How changes to a minibinder affect its predicted fit on a tail assembly chaperone

What stands out on the surface this binder uses? A single tryptophan, broad and aromatic, with acidic residues close by. It belongs to a tail assembly chaperone from Halorussus, and the sequence shown may be only one domain of that protein. The binder is a 67-residue minibinder. All structures and binding outcomes here are computed, not measured in a laboratory.

Target sequence: MTRNETRIDFAEERDRLDAKLDELAEVVAETDEESVEHEEAVMEANQIESQFLPGLHWASEEFDDSTVRIGGLTTGERGRVLDRVRAAQRQQVGFDPAEGPPEGLATPFWCAAGIEEAPFLDGHEFETKVRAVRSLPPQFTAWLEHRIDDLTTLDHDTGNSFAARVEAKKRRSGRDSSTPEQS
Starting binder: SRRERRRRLLRRKLKALRHAQRKFEEQQQAIEDADDGDDGDVQMFDLERRYRKKLGAIERAYQSRLQ

A model of the two together, with the target as the first chain:
């Protein structure tokens, strides 16, 4: 069992993401087109519109607005996923260890490790879950991976890292309305 | 003009890509400096995965806006 578990209702999640789009639209309207905050809001809104909502609309239709139960990955589960991704990567044509895994290669393994319950699962064995996830639309698995990733990453990369603290301080210092965007 | 708007968007895309690369390199260096063995391998895997996802998000966002 993972430590940071949550249950997500597909219909409620669609409503949450719709509300998030409204928030992001306000951020986009209120921020400098050249700012990092503007760019991040645009990227998040695009991801919601192009992947997450289409995936959840599919899932609601397919499973009658069911739920999933997910959890963040433990250290051991992350190690298992790493091993499986490395094994899958070595089998790819044109394998280049310097490039790292392509986007999406880890998704079935990450999702399989993080799902506890879902309408598309036949059992709880890891490899059975991998096969189930591989049969799902990529827009839906992108959403699922994202939510599991949020539970796994304890916000280290976005709120508490030294780099994030430096960026926050730069934004406060640069919030003088007359400071021009550079580079 | 439409051509000038497109040039501005492409310049912004390149700026976003370089910013993402710079952040990746800083975090990569931090993981290497910690030299935490197997935990470092897992941290590097997570970082590379997030970086690849970030690059994909940038590409999709600018592809949409460039139409």
């Amino acid at each position: 069992m993972t430590r940071n578990e949550t249950r997500i209702d597909f219909a409620e999640e669609r409503d949450r993401l719709d509300a998030k789009l409204d928030e992001l639209a306000e951020v986009v309207a209120e921020t400098d087109e050249e700012s990092v905050e503007h760019e991040e809001a645009v990227m998040e809104a695009n991801q919601i519109e192009s992947q997450f909502l289409p995936g959840l609309h599919w899932a609601s239709e397919e499973f009658d607005d069911s739920t999933v139960r997910i959890g963040g990955l433990t250290t051991g589960e992350r190690g298992r996923v790493l091993d499986r991704v490395r094994a899958a990567q070595r089998q790819q044509v044109g394998f280049d260890p310097a490039e790292g895994p392509p986007e999406g290669l880890a998704t079935p393994f990450w999702c399989a490790a993080g799902i506890e319950e879902a309408p598309f699962l036949d059992g709880h064995e890891f490899e059975t879950k991998v096969r189930a996830v591989r049969s799902l639309p990529p827009q839906f698995t992108a959403w699922l991976e994202h939510r599991i990733d949020d539970l796994t990453t304890l916000d280290h990369d976005t709120g508490n890292s030294f780099a994030a603290r430096v960026e926050a301080k730069k934004r406060r210092s640069g919030r003088d309305s007359s400071t021009p965007e550079q580079s | 003009s439409r051509r000038e708007r497109r040039r501005r968007l492409l310049r912004r895309k390149l700026k976003a890509l370089r910013h993402a690369q710079r952040k990746f390199e800083e975090q990569q260096q931090a993981i290497e400096d910690a030299d935490d063995g197997d935990d470092g391998d897992v941290q590097m895997f997570d970082l590379e995965r997030r970086y690849r996802k970030k690059l994909g998000a940038i590409e999709r966002a600018y592809q949409s806006r460039l139409q």

How does the starting design meet this site? The tryptophan is target Trp110. The binder's Arg49 lies against it and forms salt bridges with target Glu145 and Asp149. Further along the binder's second helix, Phe45 sits against target Val81, Leu82 and Val85, while Lys54 and Ile58 rest on target Met43. From the first helix, Arg12 pairs with target Glu33 and Glu39. This design is the first parent, and each variant below is compared with the parent of its moment.

What happens with R52Y, on the second helix near target Gly100? The variant is predicted to bind about as well as the parent, which stays in place. Arg52 only grazes the loop from Glu99 to Glu103, whereas Tyr52 rests on Gly100. Arg12 loses its salt bridge with Glu33. One modest contact gained and one lost may roughly cancel.

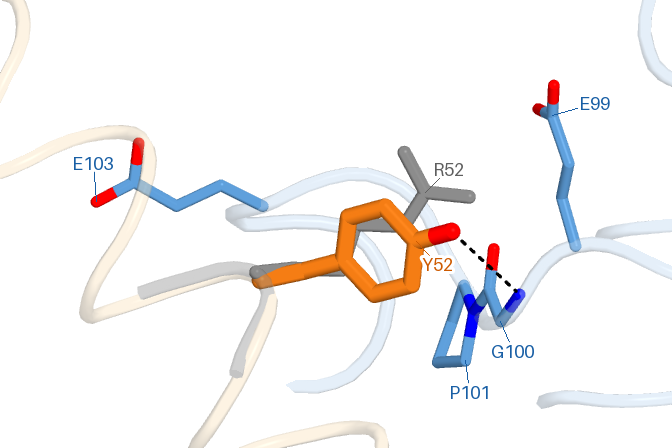
Close-up of R52Y, with the old side chain in gray, the new one in orange and target residues Glu99, Gly100, Pro101 and Glu103 in blue. In every panel, a dashed line is a polar contact in that particular model; only those that persist from model to model count as bonds in the text.

What do E26I, on the first helix, and A61V, on the second, do together? Predicted binding is essentially level, and neither mutation is kept. Residue 26 has no steady target contact before or after. Ala61 sits against target Asn46, and Val61 also reaches Met43, probably because it is larger. That small extra contact brings no clear predicted gain.

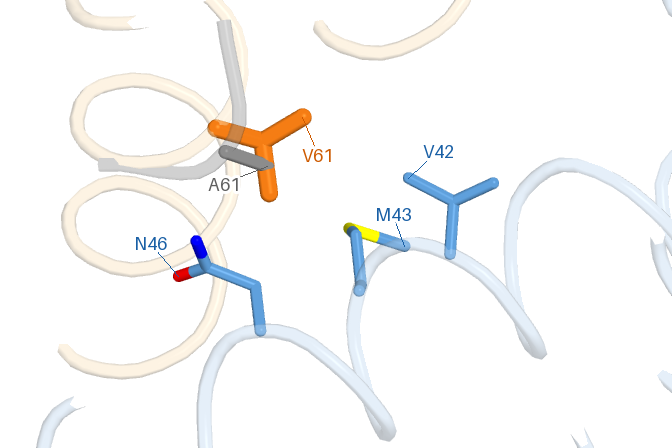
Close-up of A61V, with target residues Val42, Met43 and Asn46.

How does the second helix take F45L and Y62D? The pair is predicted to bind far worse, so the parent stands. In the parent, Phe45 covers Val81, Leu82 and Val85, and Tyr62 touches and hydrogen-bonds target Glu39. The variant has no reliable modelled placement. Leucine offers less surface than phenylalanine, and aspartate would bring negative charge towards Glu39; either could contribute, and the test does not separate them.

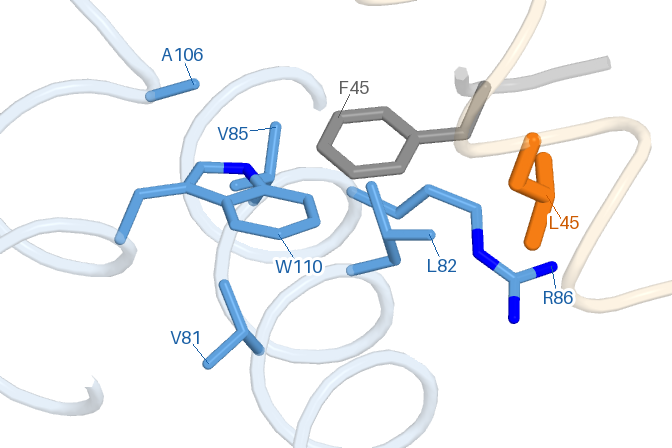
Close-up of F45L, with target residues Val81, Leu82, Val85, Arg86, Ala106 and Trp110.

And R49M, at the residue facing Trp110? Alone, this mutation underperforms the parent by a wide margin in silico, and it is dropped. Arg49 lies against Ala106 and Trp110 and bridges to Glu145 and Asp149. Methionine is uncharged, so it cannot form those salt bridges, which is the likely reason that the model loses confidence in the complex.

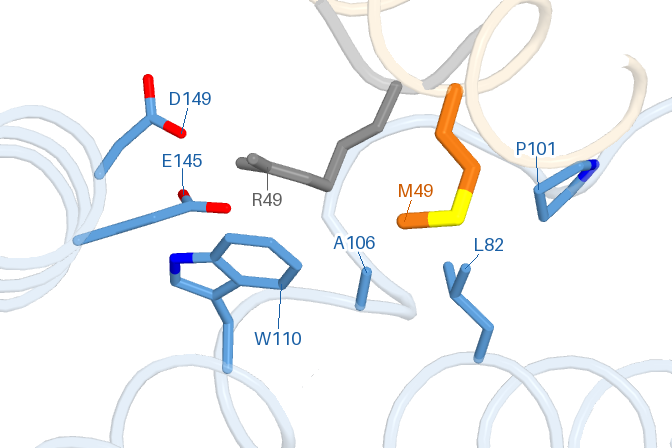
Close-up of R49M, with target residues Leu82, Pro101, Ala106, Trp110, Glu145 and Asp149.

What about V42I and I58L, two swaps between greasy side chains on the second helix? Together they are predicted to improve binding, and both carry forward into a new parent. Val42 touches target Arg78, and Ile42 touches Gly79 as well, while residue 58 stays on Met43. Asp46 and Arg50 also gain contacts with target Leu154, and Arg50 with Asp149. The slightly larger isoleucine may help, but the two mutations are not tested apart.

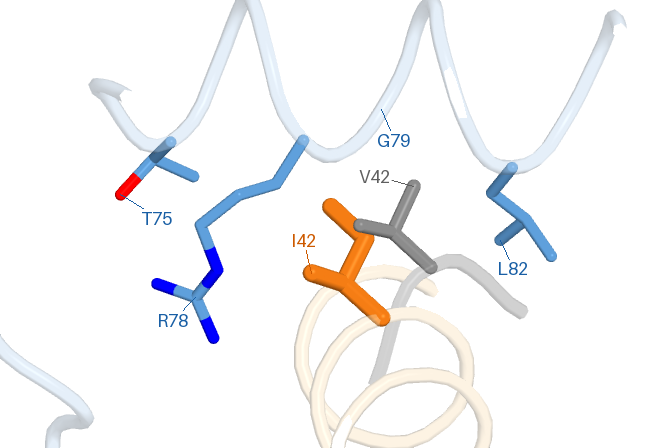
Close-up of V42I, with target residues Thr75, Arg78, Gly79 and Leu82.

What do G56A and A57F do in the middle of the second helix? This variant is predicted to bind far worse than the new parent, which remains. Gly56 comes only marginally near target Glu103, but Ala57 sits against Met43 and Gln47. With the mutations, no dependable pose emerges. Phenylalanine is much bulkier than alanine and may not fit there, though the share of each mutation is unknown.

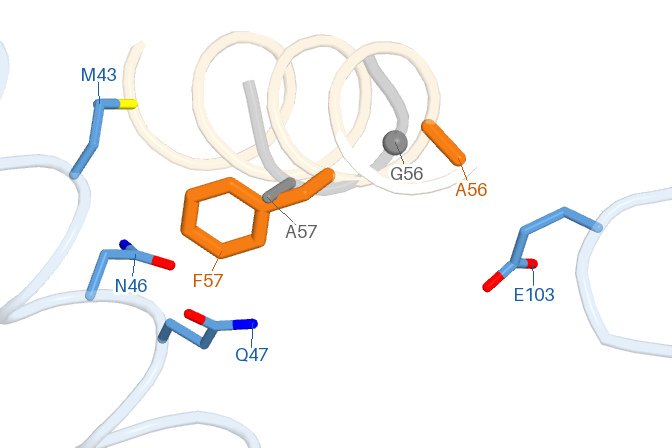
Close-up of G56A and A57F, with target residues Met43, Asn46, Gln47 and Glu103.

How do I42P and K54R fare, one near each end of the second helix's contact surface? They are predicted to impair binding severely, and the parent is kept. Ile42 loses its side-chain contacts with Arg78 and Gly79; Pro42 instead makes a hydrogen bond to Arg78 through its own backbone. Arg54 still rests on Met43 and adds Glu44, but the whole pose shifts. Proline tends to disrupt helices, which makes it the likelier suspect, not a proven one.

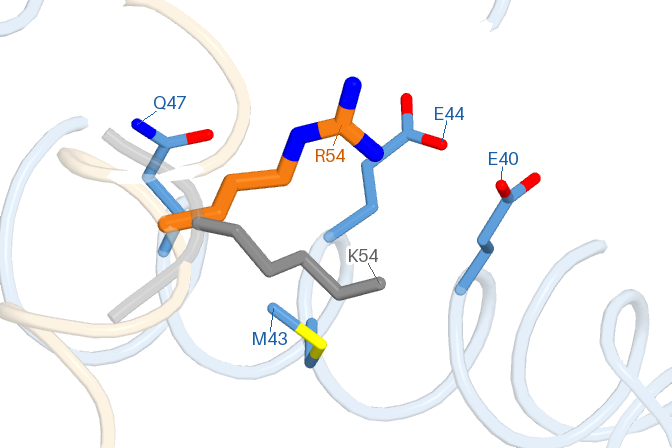
Close-up of K54R, with the old binder laid onto the new pose and target residues Glu40, Met43, Glu44 and Gln47.

What follows from A34T on the first helix with F45W and R49Q on the second? In silico, the variant falls far behind the parent, and nothing is retained. Ala34 has no steady contact to lose. Phe45 and Arg49 hold the patch around Val81, Leu82, Val85 and Trp110, and neither replacement is placed with confidence. Glutamine is neutral, so the salt bridges to Glu145 and Asp149 cannot form, which may account for much of the loss.

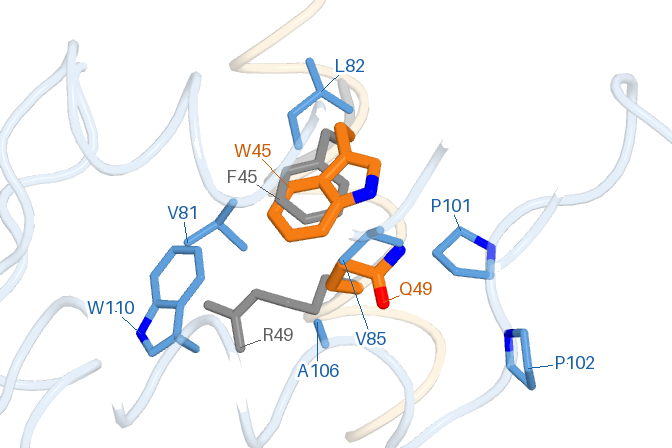
Close-up of F45W and R49Q, with the variant laid onto the earlier design's pose and target residues Val81, Leu82, Val85, Pro101, Pro102, Ala106 and Trp110.

Can the second helix take R49A and A57S? The model expects much weaker binding, and the parent is unchanged. Alanine has neither the charge to pair with Glu145 and Asp149 nor the length to cover Trp110. Ala57 normally touches Met43 and Gln47, and the effect of serine there cannot be read separately.

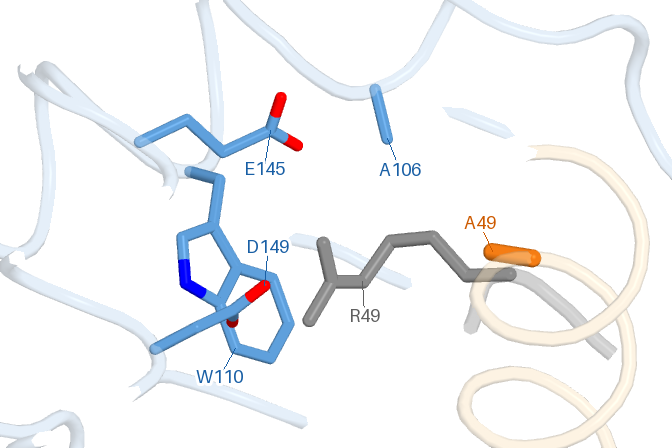
Close-up of R49A, with the variant laid onto the earlier design's pose and target residues Ala106, Trp110, Glu145 and Asp149.

What do R12V, on the first helix, and R60W, on the second, change? Predicted binding drops sharply, and neither mutation is adopted. Arg12 bridges to Glu33 and Glu39, and its side chain hydrogen-bonds the backbone of Glu33; Arg60 bridges to Glu103. Both replacements are uncharged, so three salt bridges with acidic target residues become impossible, a plausible cause.

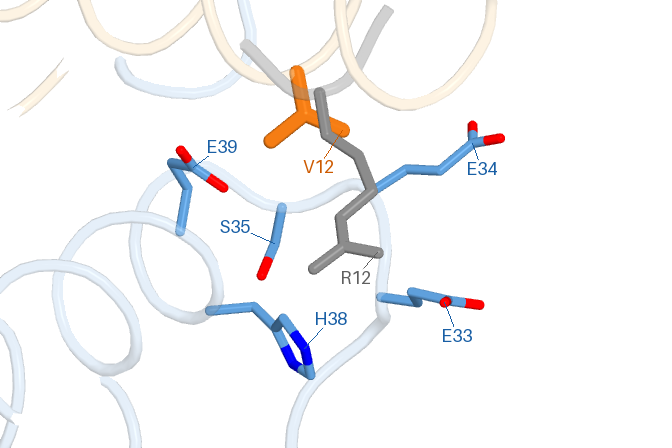
Close-up of R12V, with target residues Glu33, Glu34, Ser35, His38 and Glu39.

What does K54R do by itself? The variant performs on a par with the parent in silico, and lysine stays. Arg54 keeps the contact with Met43 and adds a salt bridge with target Glu40. Elsewhere, Arg11 and Arg65 lose their salt bridges with Glu34 and Glu39. Both side chains are positive, which fits the even result.

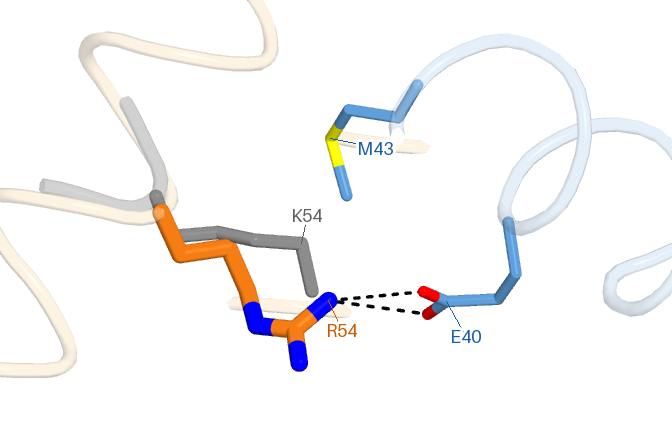
Close-up of K54R, with target residues Glu40 and Met43.

And R11F, on the first helix? Predicted binding is again much the same, and the parent holds. Arg11 has a salt bridge with Glu34, while Phe11 has no steady target contact. His19 picks up a contact with target Val36. The Glu34 bridge therefore seems to count for little on its own.

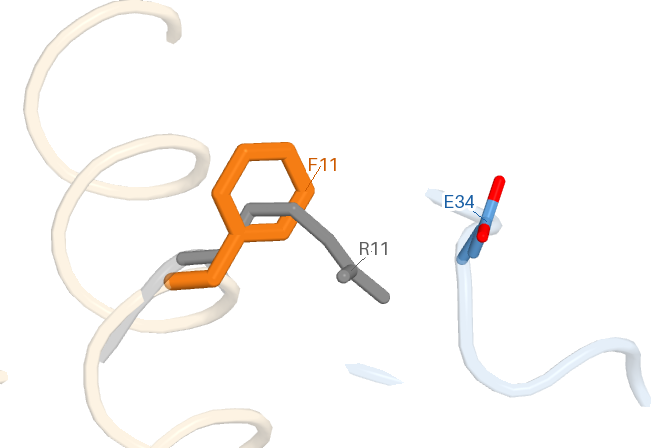
Close-up of R11F, with target residue Glu34.

What about D46M and R60K on the second helix? The variant is predicted to bind far worse, and the parent continues. Asp46 pairs with Arg78 and touches Leu154, and Arg60 pairs with Glu103. Methionine cannot form the bridge to Arg78, whereas lysine keeps the positive charge at 60. That points towards position 46, without proving it.

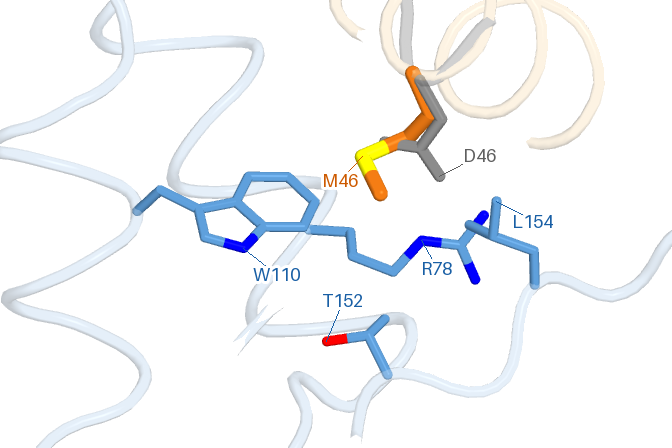
Close-up of D46M, with the variant laid onto the earlier design's pose and target residues Arg78, Trp110, Thr152 and Leu154.

How does R65Q, near the end of the second helix, compare? It outperforms the parent by a large margin in silico and becomes part of the next parent. Gln65 still rests on target Val42 but gives up the salt bridge with Glu39, and Tyr62 loses its hydrogen bond to Glu39. Meanwhile, Lys15 and His19 gain contact with Val36, and Ala16 with Glu39. These first-helix gains may matter, but the contacts do not fully explain so large a change.

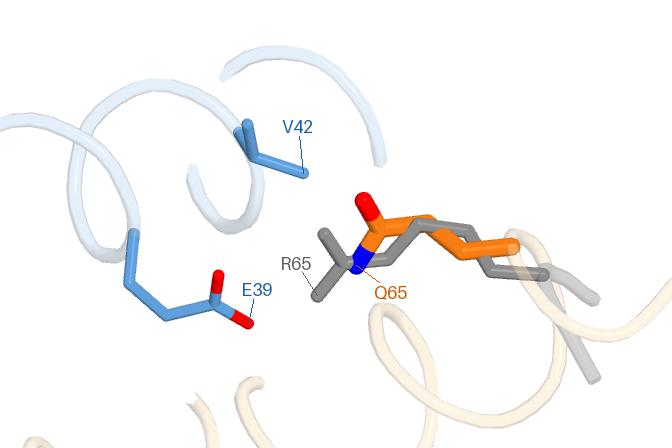
Close-up of R65Q, with target residues Glu39 and Val42.

What happens when D41S, R49W and R52P share the second helix? Predicted binding is far worse, and all three are left out. Asp41 is only near Leu82 and Arg86, Arg49 holds Trp110 and the two acids, and Arg52 touches Gly100. Tryptophan is aromatic but has no charge for Glu145 and Asp149, and proline tends to break helices. Either could be responsible.

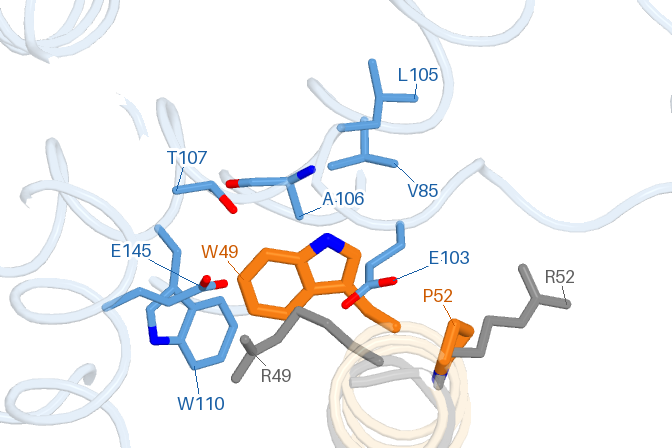
Close-up of R49W and R52P, with the variant laid onto the earlier design's pose and target residues Val85, Glu103, Leu105, Ala106, Thr107, Trp110 and Glu145.

What does H19K do on the first helix? This single mutation is predicted to impair binding severely, so histidine remains. His19 rests on Val36, while Lys19 is only loosely near Val36 and Glu39. Arg11, Arg12 and Lys15 also lose polar contacts with Glu34 and Glu39. Lysine's flexible, charged chain may suit Val36 less well than histidine's ring.

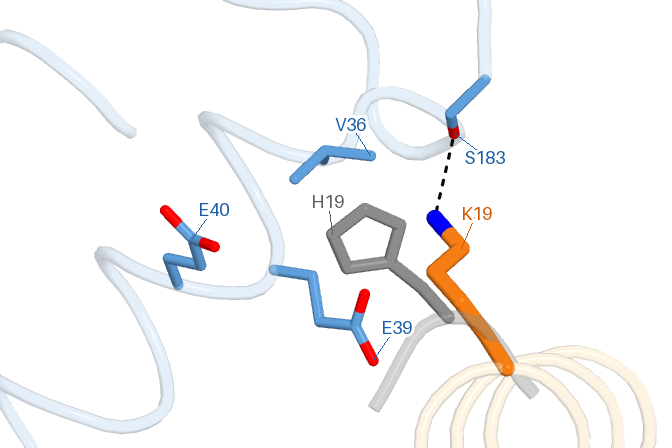
Close-up of H19K, with target residues Val36, Glu39, Glu40 and Ser183.

And D39L, A61S and S64I, all on the second helix? Together they are predicted to bind better than the parent, and all three are carried forward. Residue 39 stays at the margin, near Thr75. Ser61 keeps Met43 and hydrogen-bonds Asn46, while Ile64 exchanges a hydrogen bond to Asn46 for packing against it. Gln65 gains a hydrogen bond to Glu39, and Ala57 loses Gln47. The polar and greasy contacts may complement each other, but no single mutation can be credited.

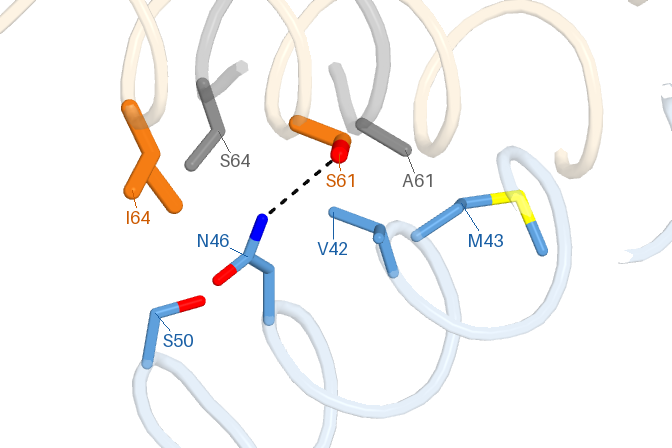
Close-up of A61S and S64I, with target residues Val42, Met43, Asn46 and Ser50.

Which design comes out best overall? It is this last one, carrying V42I, I58L, R65Q, D39L, A61S and S64I, and it is predicted to bind far better than the starting design.

Final binder: SRRERRRRLLRRKLKALRHAQRKFEEQQQAIEDADDGDLGDIQMFDLERRYRKKLGALERSYQIQLQ

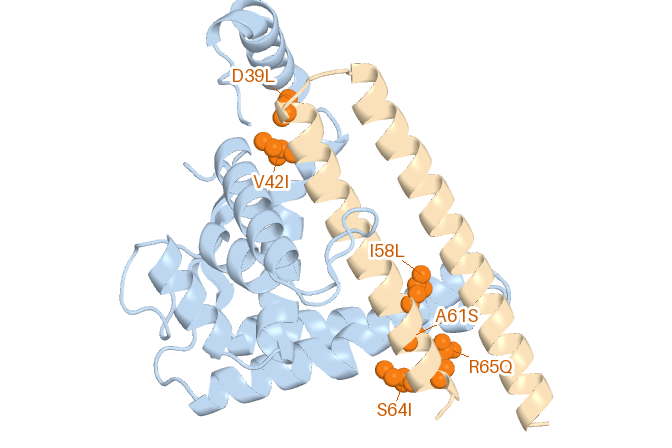
The whole final complex, with the target in pale blue, the binder in pale orange and the side chains that differ from the start as orange spheres.

What, then, does this target want from a binder? The predictions most clearly favor arginine at 49, where it can lie against Trp110 and pair with Glu145 and Asp149; methionine fails alone, and glutamine, alanine and tryptophan fail in combinations. They also favor histidine at 19 against Val36, with lysine a poor substitute.

Where is the evidence less direct? Phenylalanine at 45 suits the greasy patch of Val81, Leu82 and Val85, and Asp46 suits Arg78, but their replacements are tested only alongside others. The same holds for Arg12 facing Glu33 and Glu39, and for small alanine at 57 beside Met43. Isoleucine at 42 does well and proline there does badly, each with a companion mutation.

Where is there freedom, and what is best avoided? Position 54 accepts lysine or arginine, position 11 tolerates phenylalanine, and position 52 tolerates tyrosine. Glutamine at 65 is strongly favored over arginine, a reminder that more positive charge is not always better, even beside acidic residues. The predictions advise against removing the charge at 49, and suggest caution with proline in the second helix and with bulk at 57.